The target is an SGNH domain-containing protein from Photobacterium lutimaris: MRERCINRLDNLKKAASEYPEADLVIGQNWLNTKNLKSKQDDNITLEPEESEEQINNYLKSLSEIVGDDSKGYILGSTQGSSYNVFQCQAKSSLPLLAKLNENDCEKWQKSSDIKINNVIKQLSSQYNNLVYIDPNETLCAKDKCRIITDENKPVYSDNRHFSKDGADVVGKFILDKMK

The starting design is a 75-residue minibinder: MARKDYMLRFDDGKIHLLEVVGDKITEIYVTDDFDEALKKAVKAAKEAKKETGESPLILFIWTDSSDIFAISVNE

Here is the predicted structure of the unmutated complex.
């Protein structure tokens, strides 16, 4: 069963009741109203500048679910990939196409300003039991963000979702941050 | 002895149980049944706690939404 098709707050409440000392980690599309509201919400993408009230209402509910004895970890957004890495790597694996594709599939892309991360970081800081985690700390250096690992594995499966390899990289980083 | 933590990666209809030790990630089980995956993960975490003395984390990751959730195994 996919958690995305179910009210996440209700699932988090169930998890908290079964594991009352559990820490919770939440990463999601913070600008999609479907992720911020209960059932029957529109699937609308907010502008970062217009998101503060809805995100704060969500974080307040989460802080209440987490309680005083645990932590809720709020995961910032990542920028995704600007090109189709899988398609690029497929072309580069064929000798004829590799000659025509003079550029290697770039492993790093220029970082972009992720405005929503400023909003969620600031709002998270207002709750004693919420901790902001920025996954870009493990994916980015200076003005570039990694989209292919040193082992030539894509970080993203499309323009925004993690591949299995990206999920494993970010997952390990989150585990390190929590302990 | 290095601590052990666990990840349940939900990917393309399957749930992969991964063991994390330092920089090494090892797949130790695969299933399409959430209850089975959770039972296996909690069992592995309890055994790891006995071995290392440190309480493992179990992290949940859905690749199709990039949703993430975690619990701590204290028992």

At the site, the binder's sheet lies against a target helix carrying A167, D168, G171, K172, I174 and L175. Binder strand 5 runs alongside the target strand from L24 to G27, while a nearby binder loop meets the target loop around H161 and F162. All structures and effects on binding described here come from computation rather than measurement. Each mutant is built on, and compared with, the baseline, the best design up to that point.

The mutant I71R has lower predicted affinity than the starting design. On strand 5, the isoleucine rests against target Y19 and A22, whereas arginine keeps only Y19. A long, charged side chain probably fits this nonpolar patch less well than a compact, branched one.

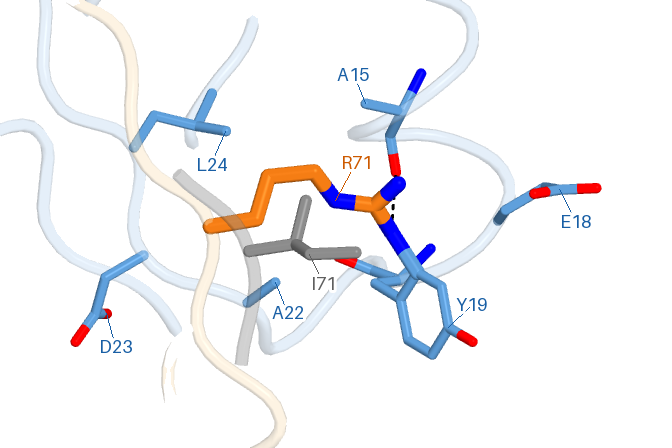
I71R beside target Y19, A22 and L24, with the old side chain gray, the new one orange and target residues blue. Throughout, dashed lines are the polar contacts of just the one model drawn; the description keeps to bonds found in a majority of the models.

With L38I/L59E/D64L, computed binding goes down sharply, and the complex cannot be modelled reliably. In the baseline, L38 on helix 1 only grazes target Y19, the backbone of D64 hydrogen-bonds to target H161, and L59 on strand 4 covers target G171, I174 and L175. Burying a carboxylate against that nonpolar surface is the likeliest problem, although the substitutions are not separated.

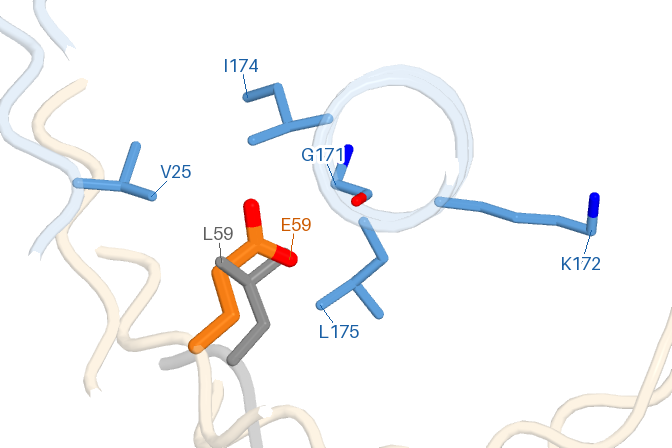
L59E and target V25, G171, I174 and L175.

L18H also makes predicted affinity much lower, again leaving no dependable binding mode. L18, on strand 2, hardly reaches target D168, so its contacts do not explain the loss. The leucine may instead support the binder's own fold.

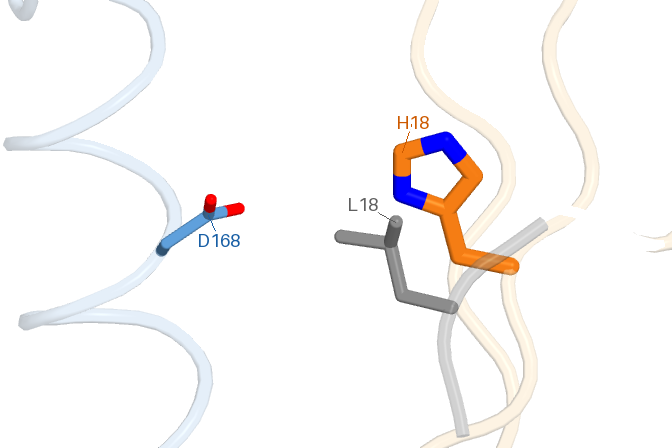
L18H and target D168.

Computed binding goes down for G22N/L59K. Lysine 59 trades the leucine's nonpolar contacts for a salt bridge to target D168. The binder shifts, and its M7 leaves target D168, G171 and L175. Loop position 22, once marginally near target K172, makes no consistent contact as asparagine. The salt bridge seems a poor exchange for the lost packing.

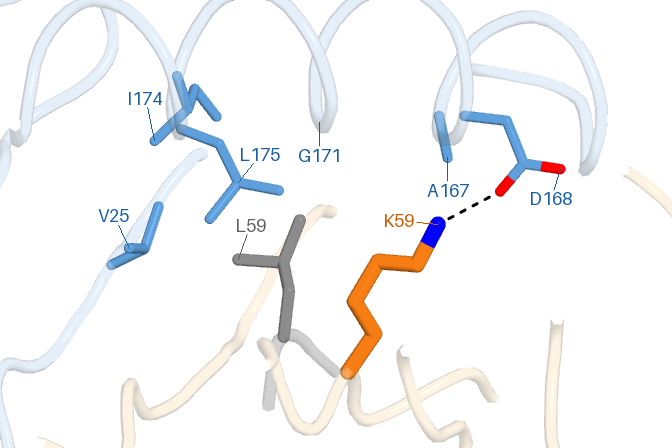
L59K with target D168, G171, I174 and L175.

For R3W/T63H, predicted affinity is lower. Tryptophan keeps loop position 3 against target K179 while removing a pairing of like charges. In another loop, histidine 63 replaces the threonine's glancing contacts with packing against target S163 and K164 and a hydrogen bond to the K164 backbone. Both changes look helpful, so the contacts leave the decline unexplained.

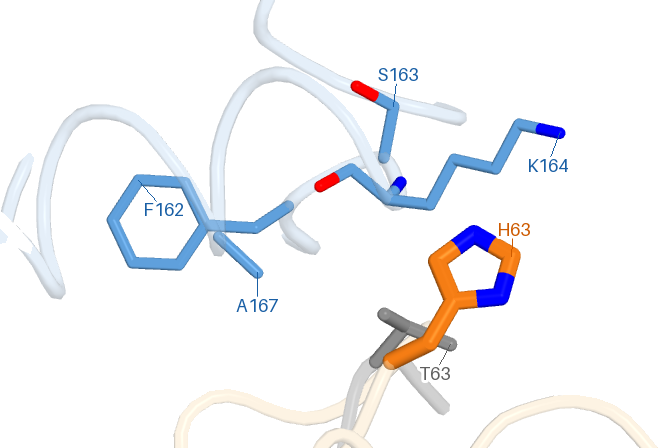
T63H near target F162, S163, K164 and A167.

D5W/S66E sends computed binding down. On strand 1, tryptophan extends position 5 from target L175 to G171 and K172. On strand 5, glutamate gives up the serine's hydrogen bond to the backbone of target F162, instead touching N29 and forming a salt bridge with R160. The binder moves, and its M7 and V20 both lose target L175, suggesting that the larger side chains displace existing packing.

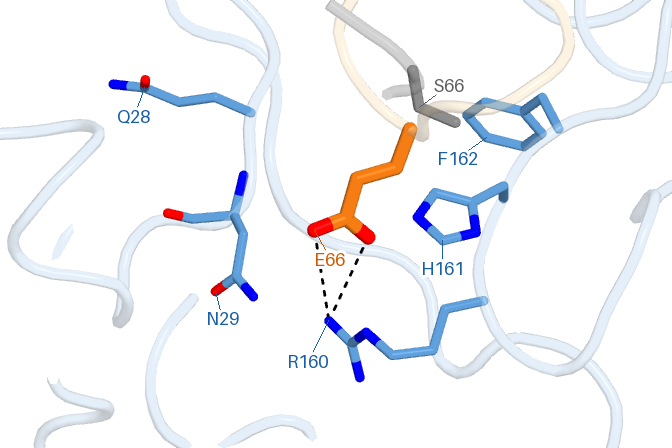
S66E among target N29, R160, H161 and F162.

Predicted affinity is higher for D11S/W62K, which becomes the baseline. Position 11 on strand 1 only skims target K164 as either residue. On strand 4, W62 brushes target M1, while the lysine has no lasting partner. Neither substitution adds a contact that accounts for the gain.

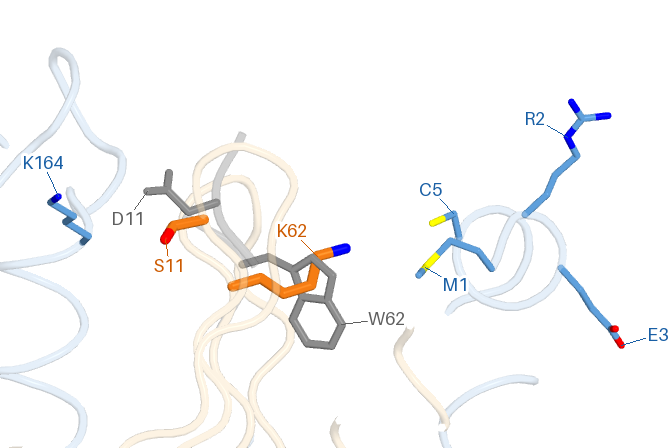
W62K and D11S, with target M1, R2, E3 and K164.

R3D/V20D brings computed binding down steeply. Aspartate 3 largely lets go of target K179. On strand 2, V20 had covered target L175; aspartate instead forms a salt bridge with target K172 and lies near the like-charged D176. Meanwhile, binder D23 loses its own bridge to K172. The mutant thus appears to sacrifice nonpolar contact and add repulsion merely to relocate a salt bridge.

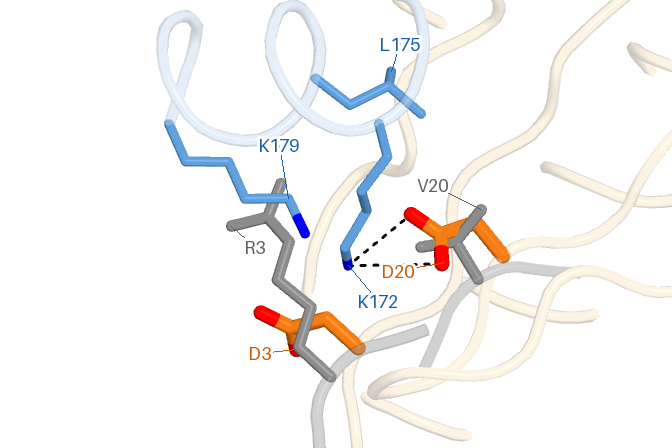
V20D and R3D, with target K172, L175 and K179.

With F34Y/S66N/D67E, computed binding goes up, and all three substitutions are carried forward. In the baseline, S66 lies against target Q28. Asparagine instead hydrogen-bonds to the backbone of target R160 and F162 and nestles against H161 and F162. Position 67 keeps its salt bridge to target R8, and position 34 on helix 1 has no stable contact before or after. The amide's fit to the target loop is the most plausible source of the gain, though it is not tested alone.

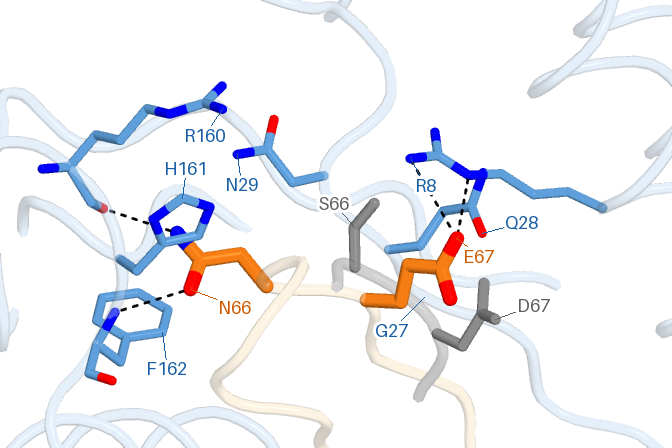
S66N and D67E, with target R8, Q28, R160, H161 and F162.

K62W, which restores the original residue, gives higher predicted affinity and is kept. Where lysine had no regular partner, tryptophan now lies against target E3 and I6, presumably covering them with its broad ring. This hints that the earlier gain from D11S/W62K came from the serine, although the surrounding sequence has since changed.

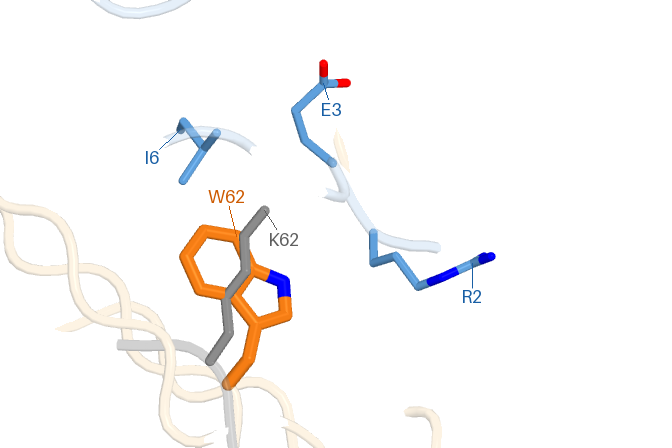
K62W beside target R2, E3 and I6.

L38E leaves predicted affinity essentially unchanged, and the baseline stands. The leucine has no persistent target contact, and glutamate comes near the like-charged target E18 without evident penalty, perhaps because this position lies at the rim.

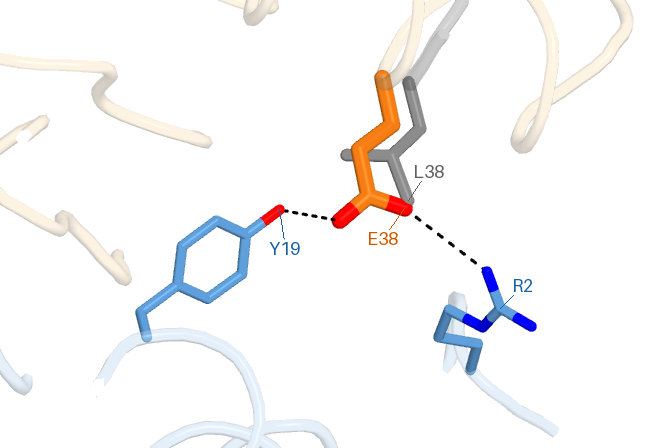
L38E with target R2 and Y19.

Computed binding also holds level for L38E/F60Y/I71R, which is not adopted. Glutamate 38 now hydrogen-bonds to target Y19, which tyrosine 60 on strand 4 just reaches. Arginine 71 keeps Y19 but loses the isoleucine's contacts with target A15, A22 and L24, and binder S72 loses its hydrogen bonds to target D23. Since I71R alone was unfavorable earlier, its companions or the changed baseline may offset its cost.

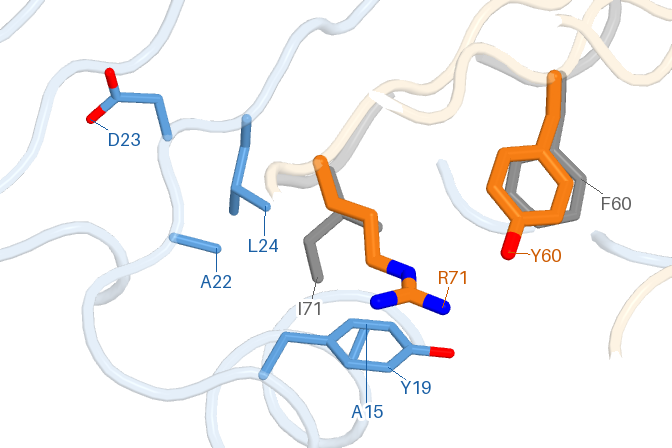
I71R and F60Y near target A15, Y19, A22, D23 and L24.

Predicted affinity is lower with Y34R/D64Y. Y34, which by now touches target E3, gives way to an arginine lying against target R2. Position 64 retains its hydrogen bond to target H161, as a main-chain interaction can. Elsewhere, binder I25 loses target K172 and binder F69 loses target I6. These losses may outweigh a new salt bridge from binder D5 to target K179, but neither substitution can be singled out.

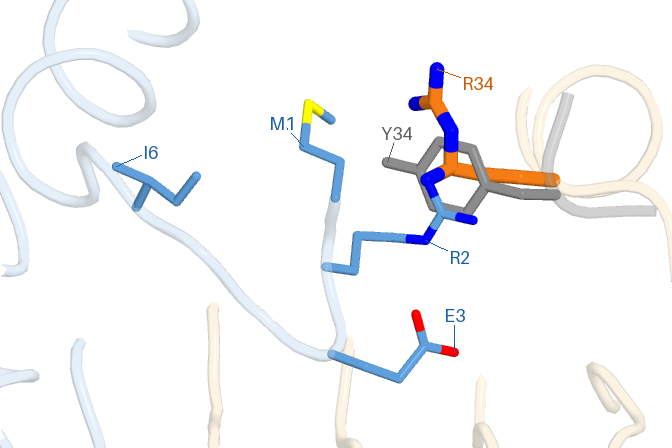
Y34R with target R2, E3 and I6.

For F10L/L59E/F69Y, computed binding goes far down, and the binder changes position. Glutamate 59 stays near target G171 and L175 and reaches M178, but loses I174. On strand 5, F69 sits among target I6, L12, L24 and I26; tyrosine loses I6 and L24 while touching G27 and hydrogen-bonding to Q28. Position 10 on strand 1 remains peripheral. Every mutant with a charge at 59 has fared worse, which implicates the glutamate, though the tyrosine's hydroxyl may also be ill suited to its nonpolar pocket.

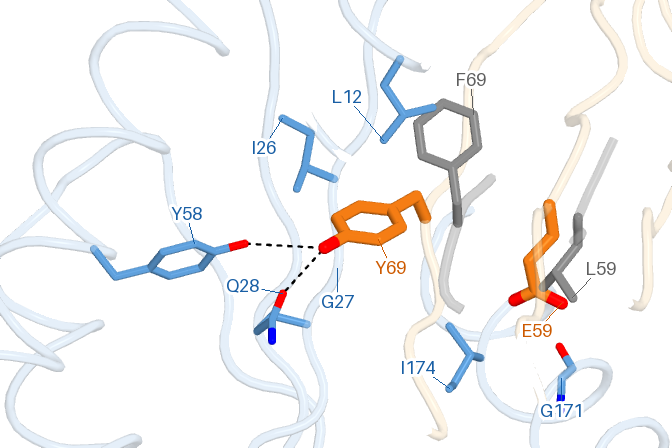
F69Y and L59E, with target L12, I26, Q28, G171 and I174.

S65T makes no appreciable difference to predicted affinity and is not retained. This loop position only brushes target H161, and threonine adds just a faint contact with target R4, so the extra methyl group apparently has little to cover.

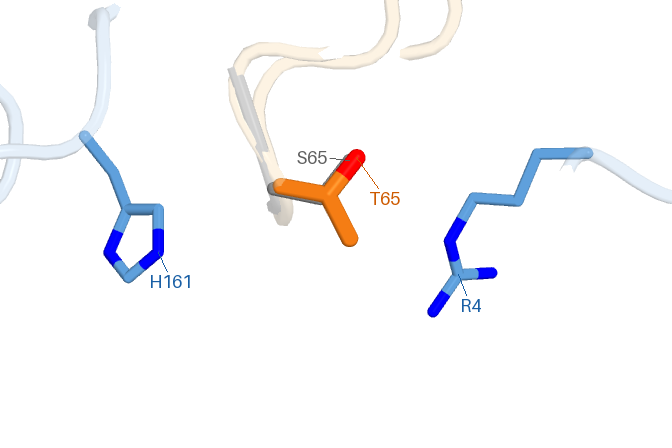
S65T near target R4 and H161.

Computed binding stays about the same with I68V, and the baseline keeps its isoleucine. The shorter side chain on strand 5 loses target I174 but still meets L75, and the main-chain hydrogen bonds to target N7 and G27 survive. Valine favors strands, as isoleucine does, and seems to preserve what matters here.

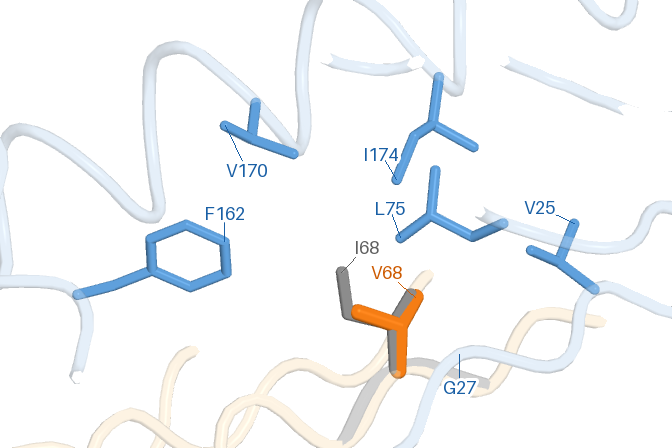
I68V with target V25, G27, L75 and I174.

D5E/I15L/D23M yields lower predicted affinity. Position 5 still touches target L175, and position 15 on strand 2 still makes no regular contact. The clearest change is at loop position 23, where uncharged methionine cannot maintain the aspartate's salt bridge to target K172. Binder I25 also loses K172, and binder I61 loses target F162. The missing charge pair is a likely, though unisolated, cause.

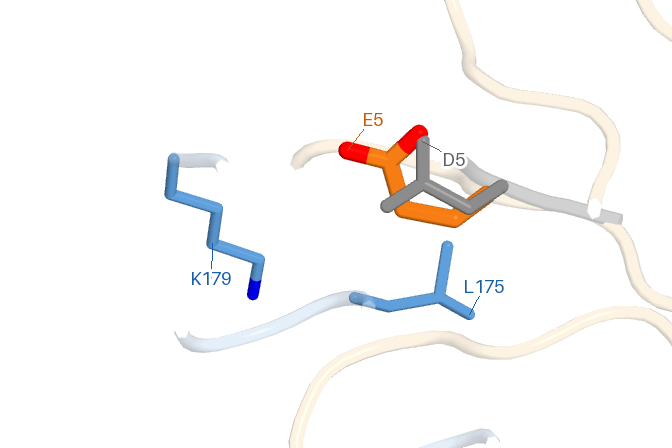
D5E beside target L175 and K179.

The best design overall carries D11S/F34Y/S66N/D67E, with W62 back in place. Its predicted affinity is much higher than that of the start, and its interface is modelled with confidence.

Its sequence is: MARKDYMLRFSDGKIHLLEVVGDKITEIYVTDDYDEALKKAVKAAKEAKKETGESPLILFIWTDSNEIFAISVNE

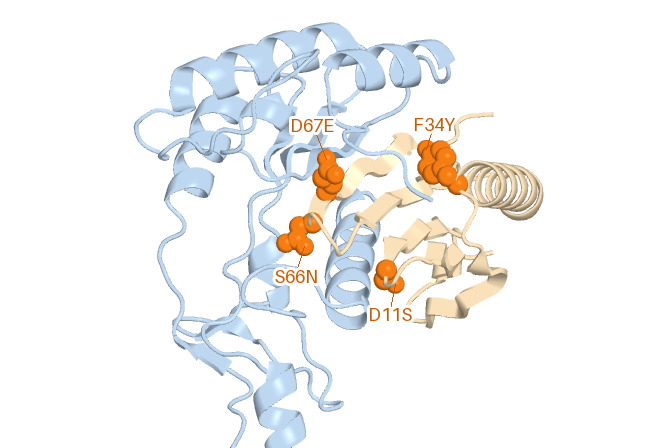
The final complex, with the target pale blue, the binder pale orange and side chains that differ from the start as orange spheres.

The predictions favor a binder that covers target G171, I174 and L175 with nonpolar side chains, supplied here by M7, V20, L57 and L59. Flanking this patch, binder R9 and D23 pair with target D168 and K172. Strand 5 should hydrogen-bond along the target strand through the main chain of positions 68, 70 and 72, with isoleucine or valine at 68, phenylalanine at 69 and preferably isoleucine at 71. Asparagine at 66 appears to suit the backbone of target R160 and F162, and tryptophan at 62 is preferred to lysine against target E3 and I6. Positions 38 and 65 tolerate some change.

The predictions argue against charges at binder positions 20 and 59, even when they create a salt bridge, against histidine in place of L18, and against larger side chains that win new contacts while displacing the nonpolar core of the interface.